The target is a peptidoglycan binding-like domain-containing protein from Streptomyces.

Target sequence: MNPCDDYAAVETAAGTVWLPVCSGTDTTCELRWEHQGPEHKSPAALALQVSLNQCYNQGLTEDGYFGPVTEAALKRVQAQIGAFVDGVYGPFTRDAMLHAGTWGDERIRYNGPGGT

Starting nanobody, numbered sequentially rather than by an antibody scheme: QVQLVESGGGLVQAGGSLRLSCAASGRTSSIVEVGWFRQAPGKERESVAAIYWNSGRTHYADSVKGRFTISRDNSKNTVYLQMNSLKPEDTAVYYCAAIAARGTGFRPGYQYWGQGTQVTVSS

This is the structural model for those sequences.
Amino acid sequence: MNPCDDYAAVETAAGTVWLPVCSGTDTTCELRWEHQGPEHKSPAALALQVSLNQCYNQGLTEDGYFGPVTEAALKRVQAQIGAFVDGVYGPFTRDAMLHAGTWGDERIRYNGPGGT
Amino acid sequence: QVQLVESGGGLVQAGGSLRLSCAASGRTSSIVEVGWFRQAPGKERESVAAIYWNSGRTHYADSVKGRFTISRDNSKNTVYLQMNSLKPEDTAVYYCAAIAARGTGFRPGYQYWGQGTQVTVSS
């Protein structure tokens, strides 16, 4: 599975959400600590951090660095939402979690490609 | 890539109305959402209203709900903000901004901005 390397605004029936993507607008990708390197920052990791903070109050620094603190926060959220607790953001966790909407403090579920 | 041009600002008496326009050009097929924002002197820019490009679903700030209406003319790539029952506290520079499907900056947010149009509401 390709690593997420960017973010996109994706329209759903409930609103527009910020999602990690690869290859332009493909939401089928993953984020994990090993993909980011010790000093590598990415817009995809930033979008995940924004959603973890806005939707799950994780208190992350929104710096685009997927490091041990971001991984730990993701594991806490995965446990809370009933996803597999591996600290890896992928399509299962993407669909199970709420994401930051583009309007105000909205928290919106993404139901996968072609979803509503 | 996407260019936005606002028009329709001006001076109006309290209780009056104005209609702002935001004309989009360039890669308009990539637009997902258009919003109106405003900034008064000495204050931070704030969201006023937004419209989703395809569905037409709208959002409003509480301070303008019931008085302002955002709408879109799909045939002209133009978004409007109808502002009724204007108050002196609505005085600000109004900006339209767009979100494209693929962002162009490091942080998520509105990536394309117009230059703004002044709205002044006298008491």

All structures and effects on binding described here are computed predictions, not measurements.

## Ser55Tyr, Ala100Leu, Ala101Gly and Gly109Leu

The first candidate combines Ser55Tyr in CDR2 with Ala100Leu, Ala101Gly and Gly109Leu in CDR3. It is predicted to bind more weakly than the starting design, which remains the reference, meaning the best design so far. In the reference, Ser55 hydrogen-bonds to target Glu11 and Ala101 pairs backbones with target Ala9, while Ala100 and Gly109 only graze the target. The candidate cannot be placed reliably, so its contacts cannot single out a cause.

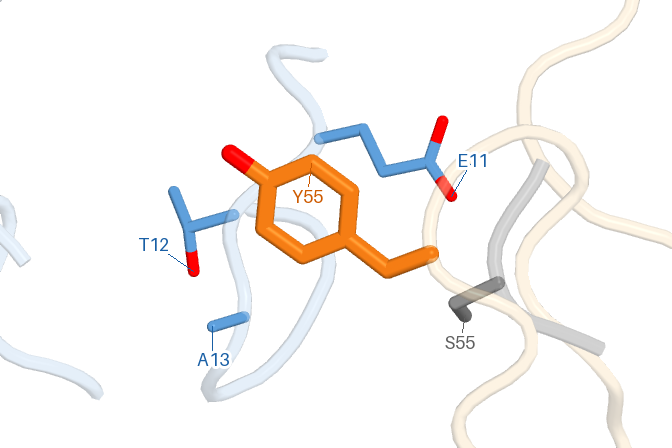
Ser55Tyr beside target Glu11, Thr12 and Ala13, with the old side chain gray, the new one orange and target residues blue. Only one of the repeated predictions is pictured each time, with dashes for its possible hydrogen bonds; the discussion ignores those that don't recur across predictions.

## Asn54Arg

Asn54Arg, in CDR2, is predicted to leave binding about as it is, and is not kept. Both side chains only brush target Glu11. Arginine could pair with that carboxylate, but no salt bridge forms.

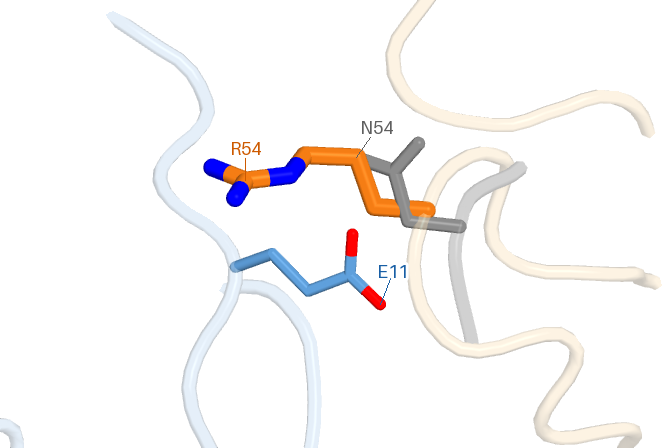
Asn54Arg with target Glu11.

## Tyr52Thr

The CDR2 edit Tyr52Thr greatly helps predicted binding and gives a new reference. The tyrosine lies against target Gly15 and Thr16, hydrogen-bonding to the latter's backbone, whereas threonine packs on target Glu11. Binder Glu33 now bonds to Thr16 and binder Arg57 settles on Gly15, although Ser55 and Arg57 each give up a hydrogen bond involving backbone. Removing the ring probably lets its neighbours fit this edge of the target more closely.

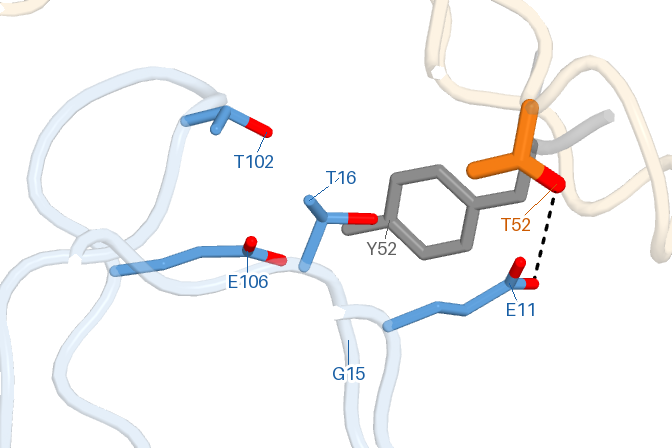
Tyr52Thr near target Glu11, Gly15 and Thr16.

## Gly109Ile

When Gly109Ile, in CDR3, is set against the reference, the predicted advantage lies heavily with the reference. The glycine has only marginal contact with target Trp18, yet isoleucine leaves no dependable model of the complex. The loop may need glycine's small size or backbone freedom here.

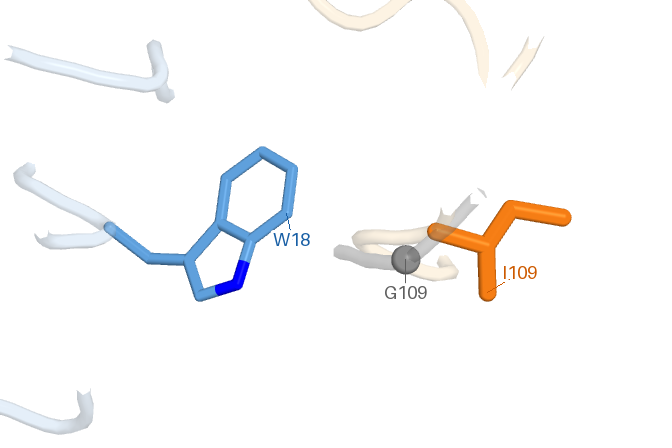
Gly109Ile with target Trp18.

## Phe106Met and Pro108Leu

With Phe106Met and Pro108Leu in CDR3, predicted binding surpasses that of the reference, and both edits are carried forward. Methionine keeps the packing on target Ser42, Pro43 and Leu46 but leaves Asp63 and Gly64. Leucine retains target Tyr7, Trp18 and Ala47, and exchanges Leu46 for Val50. Binder Gly103 gains a backbone pairing with Tyr7 and His59 a hydrogen bond to target Glu106, while Arg107 loses a salt bridge to target Glu62. Flexible nonpolar side chains plausibly suit this hydrophobic patch, though the two contributions cannot be separated.

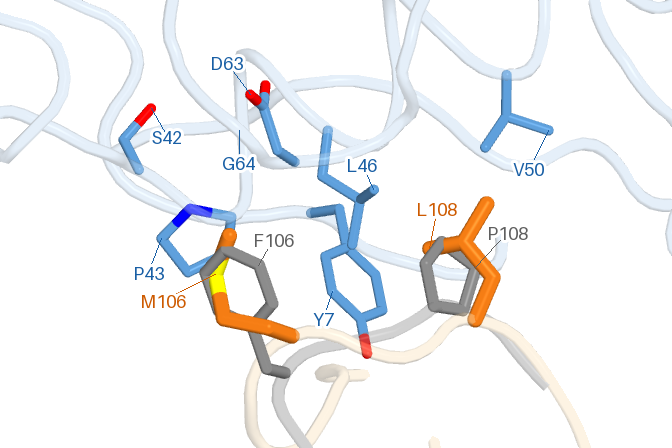
Phe106Met and Pro108Leu among target Tyr7, Ser42, Pro43, Leu46 and Val50.

## Ala50Ile, Thr104Ile, Met106Thr and Arg107Lys

This candidate adds Ala50Ile in CDR2 and Thr104Ile, Met106Thr and Arg107Lys in CDR3. It is predicted to be a much weaker binder and is discarded. Ile50 still packs on target Trp103, and Lys107 keeps the backbone hydrogen bond to target Tyr7, but Ile104 loses its own bond to Tyr7. Threonine, apparently too short to replace Met106, merely grazes target Leu46, and binder Leu108 leaves target Ala47. A loosened CDR3 is the likely cost.

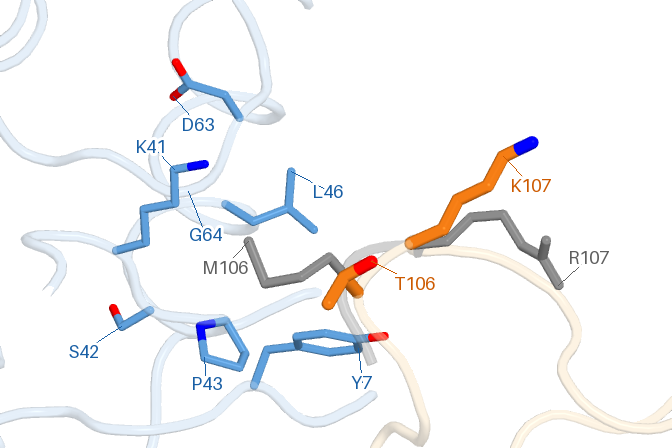
Met106Thr and Arg107Lys near target Tyr7, Ser42, Pro43 and Leu46.

## Ile99Leu, Gly105Tyr, Met106Phe and Leu108Phe

The CDR3 edits Ile99Leu, Gly105Tyr, Met106Phe and Leu108Phe together weaken predicted binding sharply, so the reference stands. Leu99 adds packing on target Ala9 and Phe108 on target Leu46. However, Tyr105 trades a backbone bond to target Tyr7 for contact with Pro43, Phe106 holds only target Ser42, and Arg102 loses its bond to target Gly24. Phenylalanine at 106 packs broadly in earlier references, which suggests that the combined rings crowd the loop.

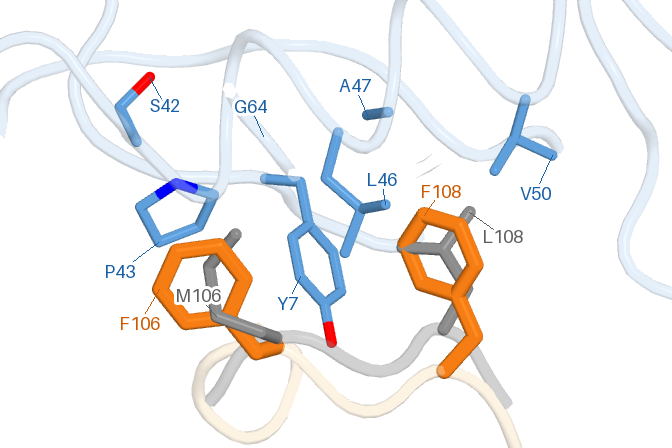
Leu108Phe and Met106Phe with target Tyr7, Ser42, Pro43, Leu46 and Val50.

## Arg57Asn, Ala100Tyr, Met106Thr and Arg107Leu

Combining Arg57Asn in CDR2 with Ala100Tyr, Met106Thr and Arg107Leu in CDR3 badly hurts predicted binding, and none is retained. Arg57 forms a salt bridge with target Glu11 and a hydrogen bond to the Thr12 backbone, while the shorter, neutral asparagine makes no lasting contact. Thr106 again gives up methionine's packing. Tyr100 gains nothing over alanine, and Leu107 preserves the backbone bond to target Tyr7, so positions 57 and 106 are the likelier causes.

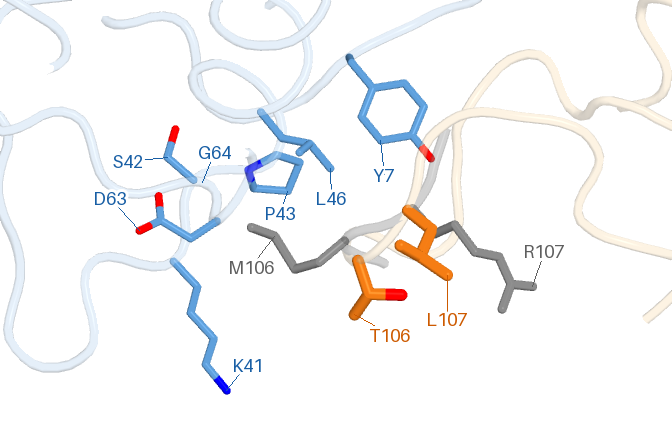
Met106Thr and Arg107Leu beside target Tyr7, Pro43 and Leu46.

## Arg102Lys, Gly103Asp, Leu108Arg and Gly109Pro

Between the reference and a candidate with Arg102Lys, Gly103Asp, Leu108Arg and Gly109Pro, all in CDR3, predicted binding strongly favors the reference. Lysine preserves the salt bridge to target Asp6, and Pro109 packs on target Trp18. Yet Asp103 loses the backbone pairing with target Tyr7, and Arg108 abandons the hydrophobic patch, where burying a charge would be costly. Binder Ile99 and Met106 also lose packing, and new CDR2 contacts with target Glu11 and Gly15 evidently do not compensate.

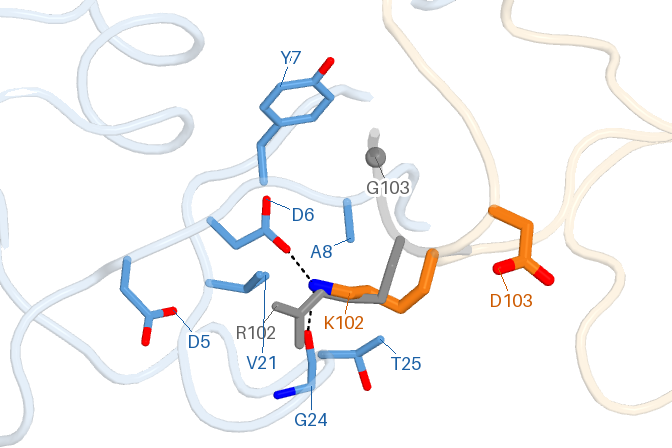
Arg102Lys and Gly103Asp near target Asp6, Tyr7, Gly24 and Thr25.

## Asn54Val, Ser55Asn, Leu108Ile and Gly109Tyr

With Asn54Val and Ser55Asn in CDR2 and Leu108Ile and Gly109Tyr in CDR3, predicted binding trails far behind the reference, which is kept. The contacts do not explain this. Asn55 engages target Glu11 more fully than serine, Ile108 adds target Leu46 and a backbone bond to Tyr7, and Val54 and Tyr109 remain peripheral. Replacing Gly109 is a suspect, given the result for Gly109Ile alone.

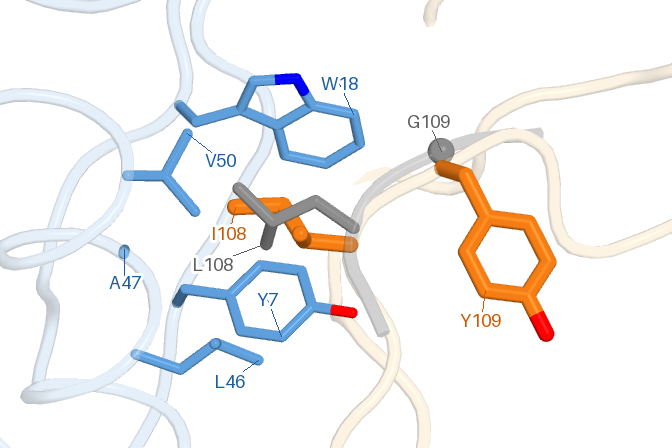
Leu108Ile and Gly109Tyr with target Tyr7, Trp18, Leu46, Ala47 and Val50.

## Ile99Tyr, Ala101Glu, Leu108Val and Tyr110Ser

Built from the reference with Ile99Tyr, Ala101Glu, Leu108Val and Tyr110Ser in CDR3, this candidate is predicted to bind far more weakly and is dropped. No trustworthy arrangement on the target emerges. In the reference, Ile99 and Leu108 both pack on target Trp18, Ala101 pairs with target Ala9, and Tyr110 skims target Thr102. Resizing both partners of Trp18 may spoil the fit, but no edit is isolated.

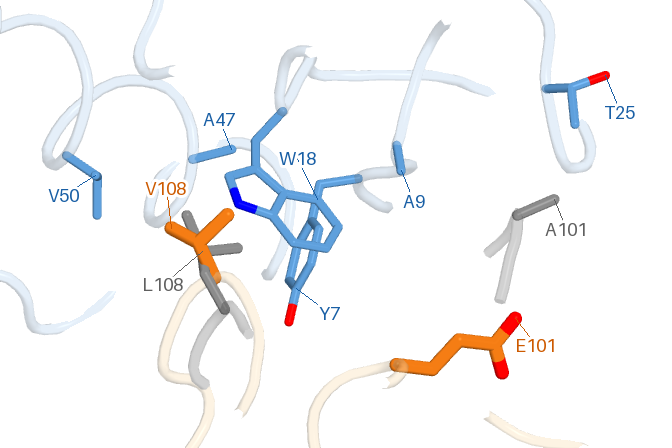
Leu108Val and Ala101Glu near target Tyr7, Ala9, Trp18 and Val50.

## Arg57Tyr, His59Asp, Thr104Met and Met106His

Arg57Tyr and His59Asp in CDR2, with Thr104Met and Met106His in CDR3, greatly weaken predicted binding and are not adopted. Tyr57 packs on target Ala14 and Gly15 but forfeits the salt bridge to Glu11. Asp59 replaces a hydrogen bond to target Glu106 with a probably repulsive like charge. Met104 loses the backbone bond to target Tyr7, and the more polar His106 only brushes Tyr7 and Leu46. New contacts from binder Val32 and Asn54 to Glu11 appear insufficient to offset these losses.

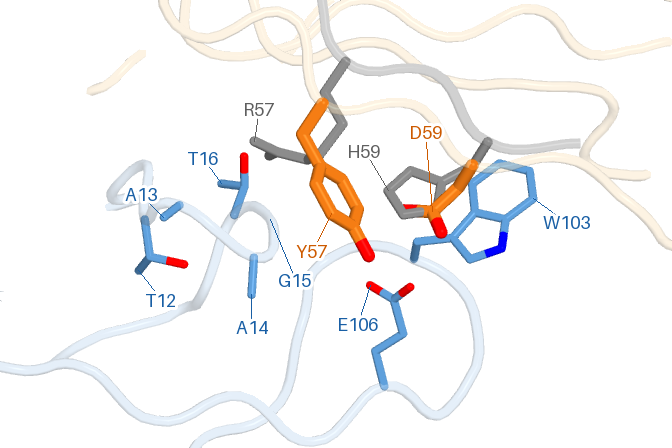
Arg57Tyr and His59Asp with target Ala14, Gly15, Trp103 and Glu106.

## Thr52Glu and Arg102Phe

Pairing Thr52Glu in CDR2 with Arg102Phe in CDR3 hurts predicted binding, and the reference is unchanged. Glu52 reaches target Gly15 and Thr16 but puts a negative charge beside Glu11, to which threonine hydrogen-bonds. Binder Glu33 and Ser55 lose hydrogen bonds, though Asn54 gains one. Phe102 still packs on target Gly24 and Thr25, without the salt bridge to Asp6 or the bond to the Gly24 backbone. Both edits seem to worsen the charge match with an acidic surface.

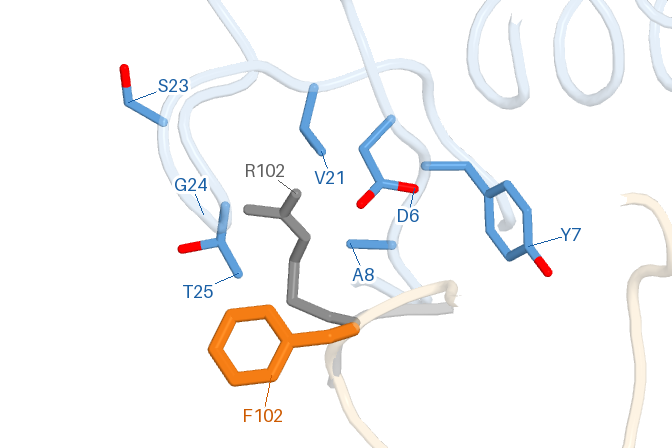
Arg102Phe beside target Asp6, Gly24 and Thr25.

## Ala50Phe and Arg102Asn

Against a candidate carrying Ala50Phe in CDR2 and Arg102Asn in CDR3, the reference keeps a large predicted advantage. Phe50 packs on target Trp103 as alanine does, with no new partner. Asn102 retains the hydrogen bond to the target Gly24 backbone but loses both the salt bridge to Asp6 and arginine's packing. Lost charge and reach are a plausible cause, although crowding by Phe50 cannot be excluded.

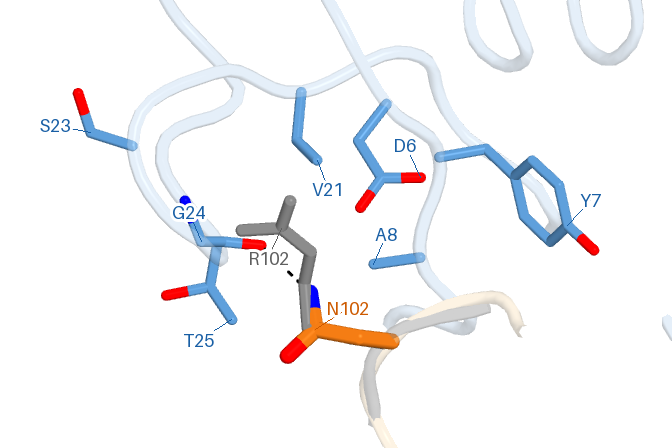
Arg102Asn near target Asp6, Gly24 and Thr25.

## Trp53Arg, Asn54Arg, Ser55Tyr and Thr104Ser

With Trp53Arg, Asn54Arg and Ser55Tyr in CDR2 and Thr104Ser in CDR3, predicted binding exceeds that of the reference, and this candidate takes its place. Trp53 has no stable contact and Asn54 very little, but positions 53 to 55 now all hydrogen-bond to target Glu11 through their backbones. Arg54 also packs on Glu11, and Tyr55 covers Glu11, Thr12 and Ala13. Binder Arg57 bonds to the target Ala14 backbone, while Ser104 preserves the bond to target Tyr7.

The loop seems to cradle the carboxylate, perhaps aided by its added positive charge. Asn54Arg alone is neutral in an earlier background, and Ser55Tyr appears in the first candidate, which is predicted to be weaker, so the credit belongs to the combination.

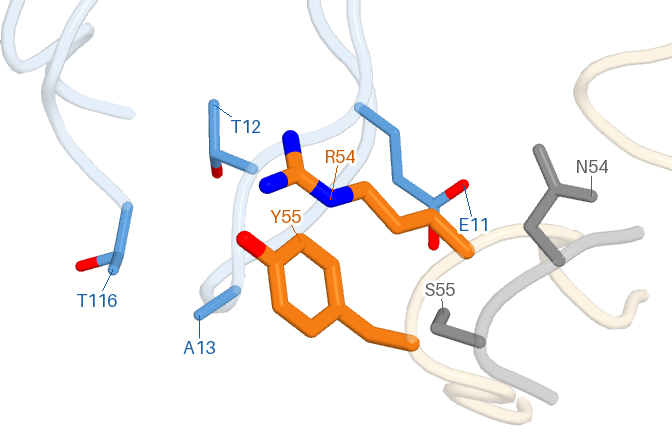
Ser55Tyr and Asn54Arg with target Glu11, Thr12 and Ala13.

## Ile99Trp

The CDR3 edit Ile99Trp, made on the new reference, gives a much weaker predicted binder and is set aside. Tryptophan keeps isoleucine's packing on target Trp18 and Thr102 and adds Ala9, so lost contacts do not account for the result. The indole may be too large to sit there without strain.

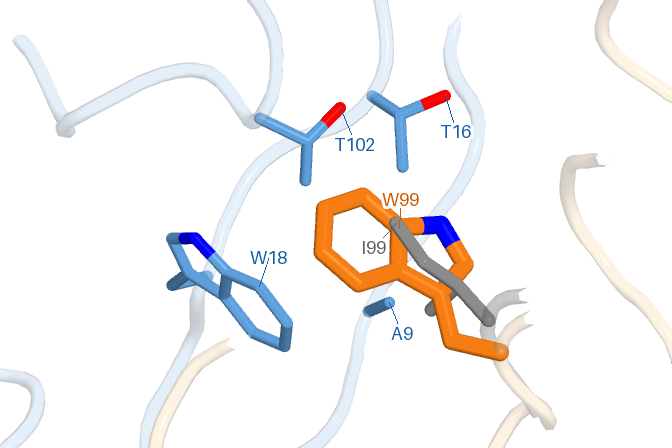
Ile99Trp among target Ala9, Trp18 and Thr102.

## Glu33Lys

Glu33Lys, in CDR1, weakens predicted binding severely, so the glutamate stays. It hydrogen-bonds to target Thr16 and Thr102, whereas lysine holds only Thr102. Binder Arg53 and Arg57 also lose their bonds to target Glu11 and Ala14. The carboxylate probably links the two threonines and steadies an arginine-rich CDR2, which another positive charge could unsettle.

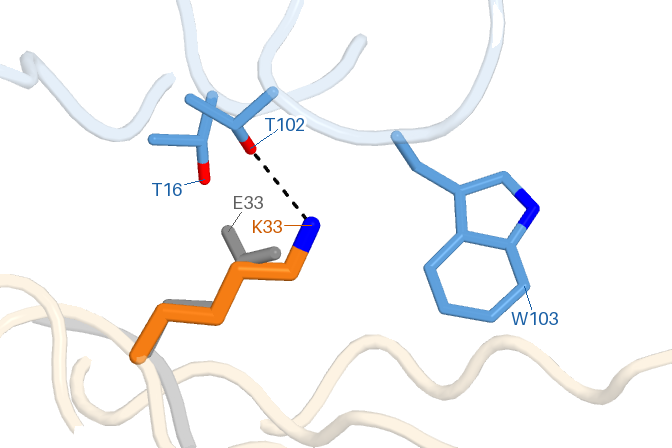
Glu33Lys with target Thr16, Thr102 and Trp103.

## Ala101Gln

The CDR3 edit Ala101Gln is roughly neutral for predicted binding and is not carried forward. The backbone pairing with target Ala9 persists, and glutamine adds packing on target Thr25. Binder Gly105 gains a backbone bond to target Tyr7, while Arg102 stops packing on target Asp6. These changes may cancel, and the position appears to act mainly through its backbone.

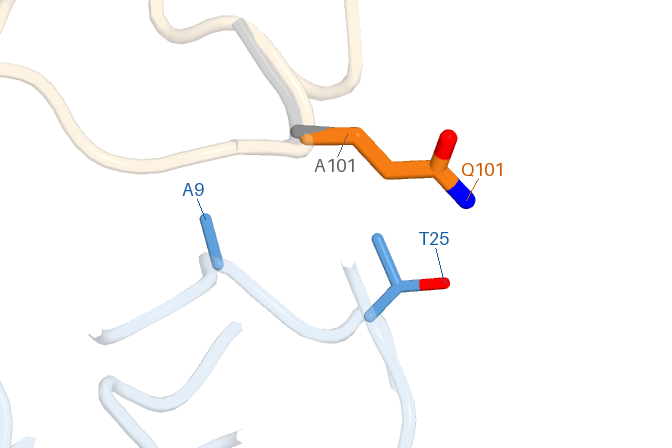
Ala101Gln near target Ala9 and Thr25.

## Arg54Asp, Arg102Phe, Ser104Leu and Leu108Gln

Comparing Arg54Asp in CDR2, together with Arg102Phe, Ser104Leu and Leu108Gln in CDR3, against the reference gives the reference a wide predicted lead. The complex cannot be modelled with confidence. The edits place an acid near target Glu11, remove the salt bridges to target Asp5 and Asp6, enlarge a residue bonded to target Tyr7, and put a polar side chain on the hydrophobic patch. Any of these could contribute.

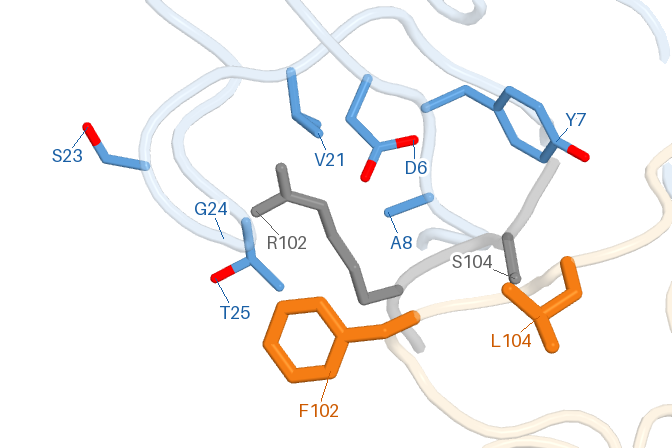
Arg102Phe and Ser104Leu beside target Asp6, Tyr7, Val21 and Gly24.

## What the target asks of a binder

The best design carries Tyr52Thr, Trp53Arg, Asn54Arg, Ser55Tyr, Thr104Ser, Phe106Met and Pro108Leu. It is predicted to bind far better than the start, with a confidently modelled interface.

Final sequence: QVQLVESGGGLVQAGGSLRLSCAASGRTSSIVEVGWFRQAPGKERESVAAITRRYGRTHYADSVKGRFTISRDNSKNTVYLQMNSLKPEDTAVYYCAAIAARGSGMRLGYQYWGQGTQVTVSS

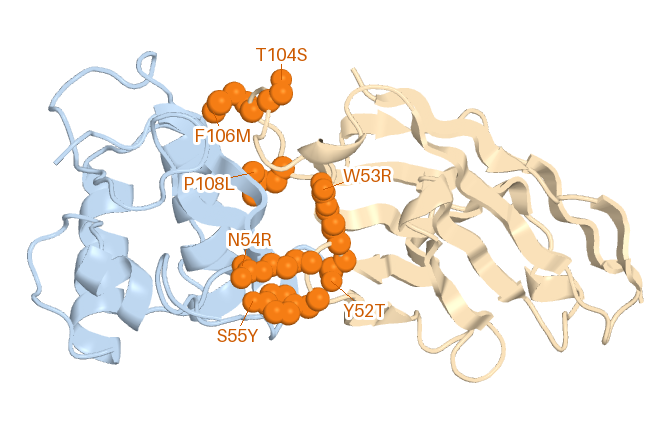
The final complex, with the target pale blue, the binder pale orange and side chains that differ from the start as orange spheres.

In CDR3, the predictions favor methionine at 106 against target Ser42, Pro43 and Leu46, leucine at 108 against Tyr7, Trp18, Ala47 and Val50, and isoleucine at 99 against Trp18 and Thr102. They favor a long positive side chain at 102 for target Asp5 and Asp6. Binder residues 101, 103, 104 and 107 hold target Ala9 and Tyr7 through backbone bonds, with small residues preferred at 103 and 104 and glycine nearby at 109.

In CDR2, they favor a small polar residue at 52 and the Arg53, Arg54 and Tyr55 loop around target Glu11, with Arg57 reaching target Ala14 and Glu106. Binder Ser47, Ala50 and His59 pack on target Trp103, and Glu33 in CDR1 links target Thr16 and Thr102.

The clearest predicted liabilities, each shown by a single edit, are tyrosine at 52, tryptophan at 99, isoleucine at 109 and lysine at 33. Combined edits argue more tentatively against acids near target Glu11 or Glu106, loss of the charge at binder position 102, and polar residues at binder positions 106 and 108.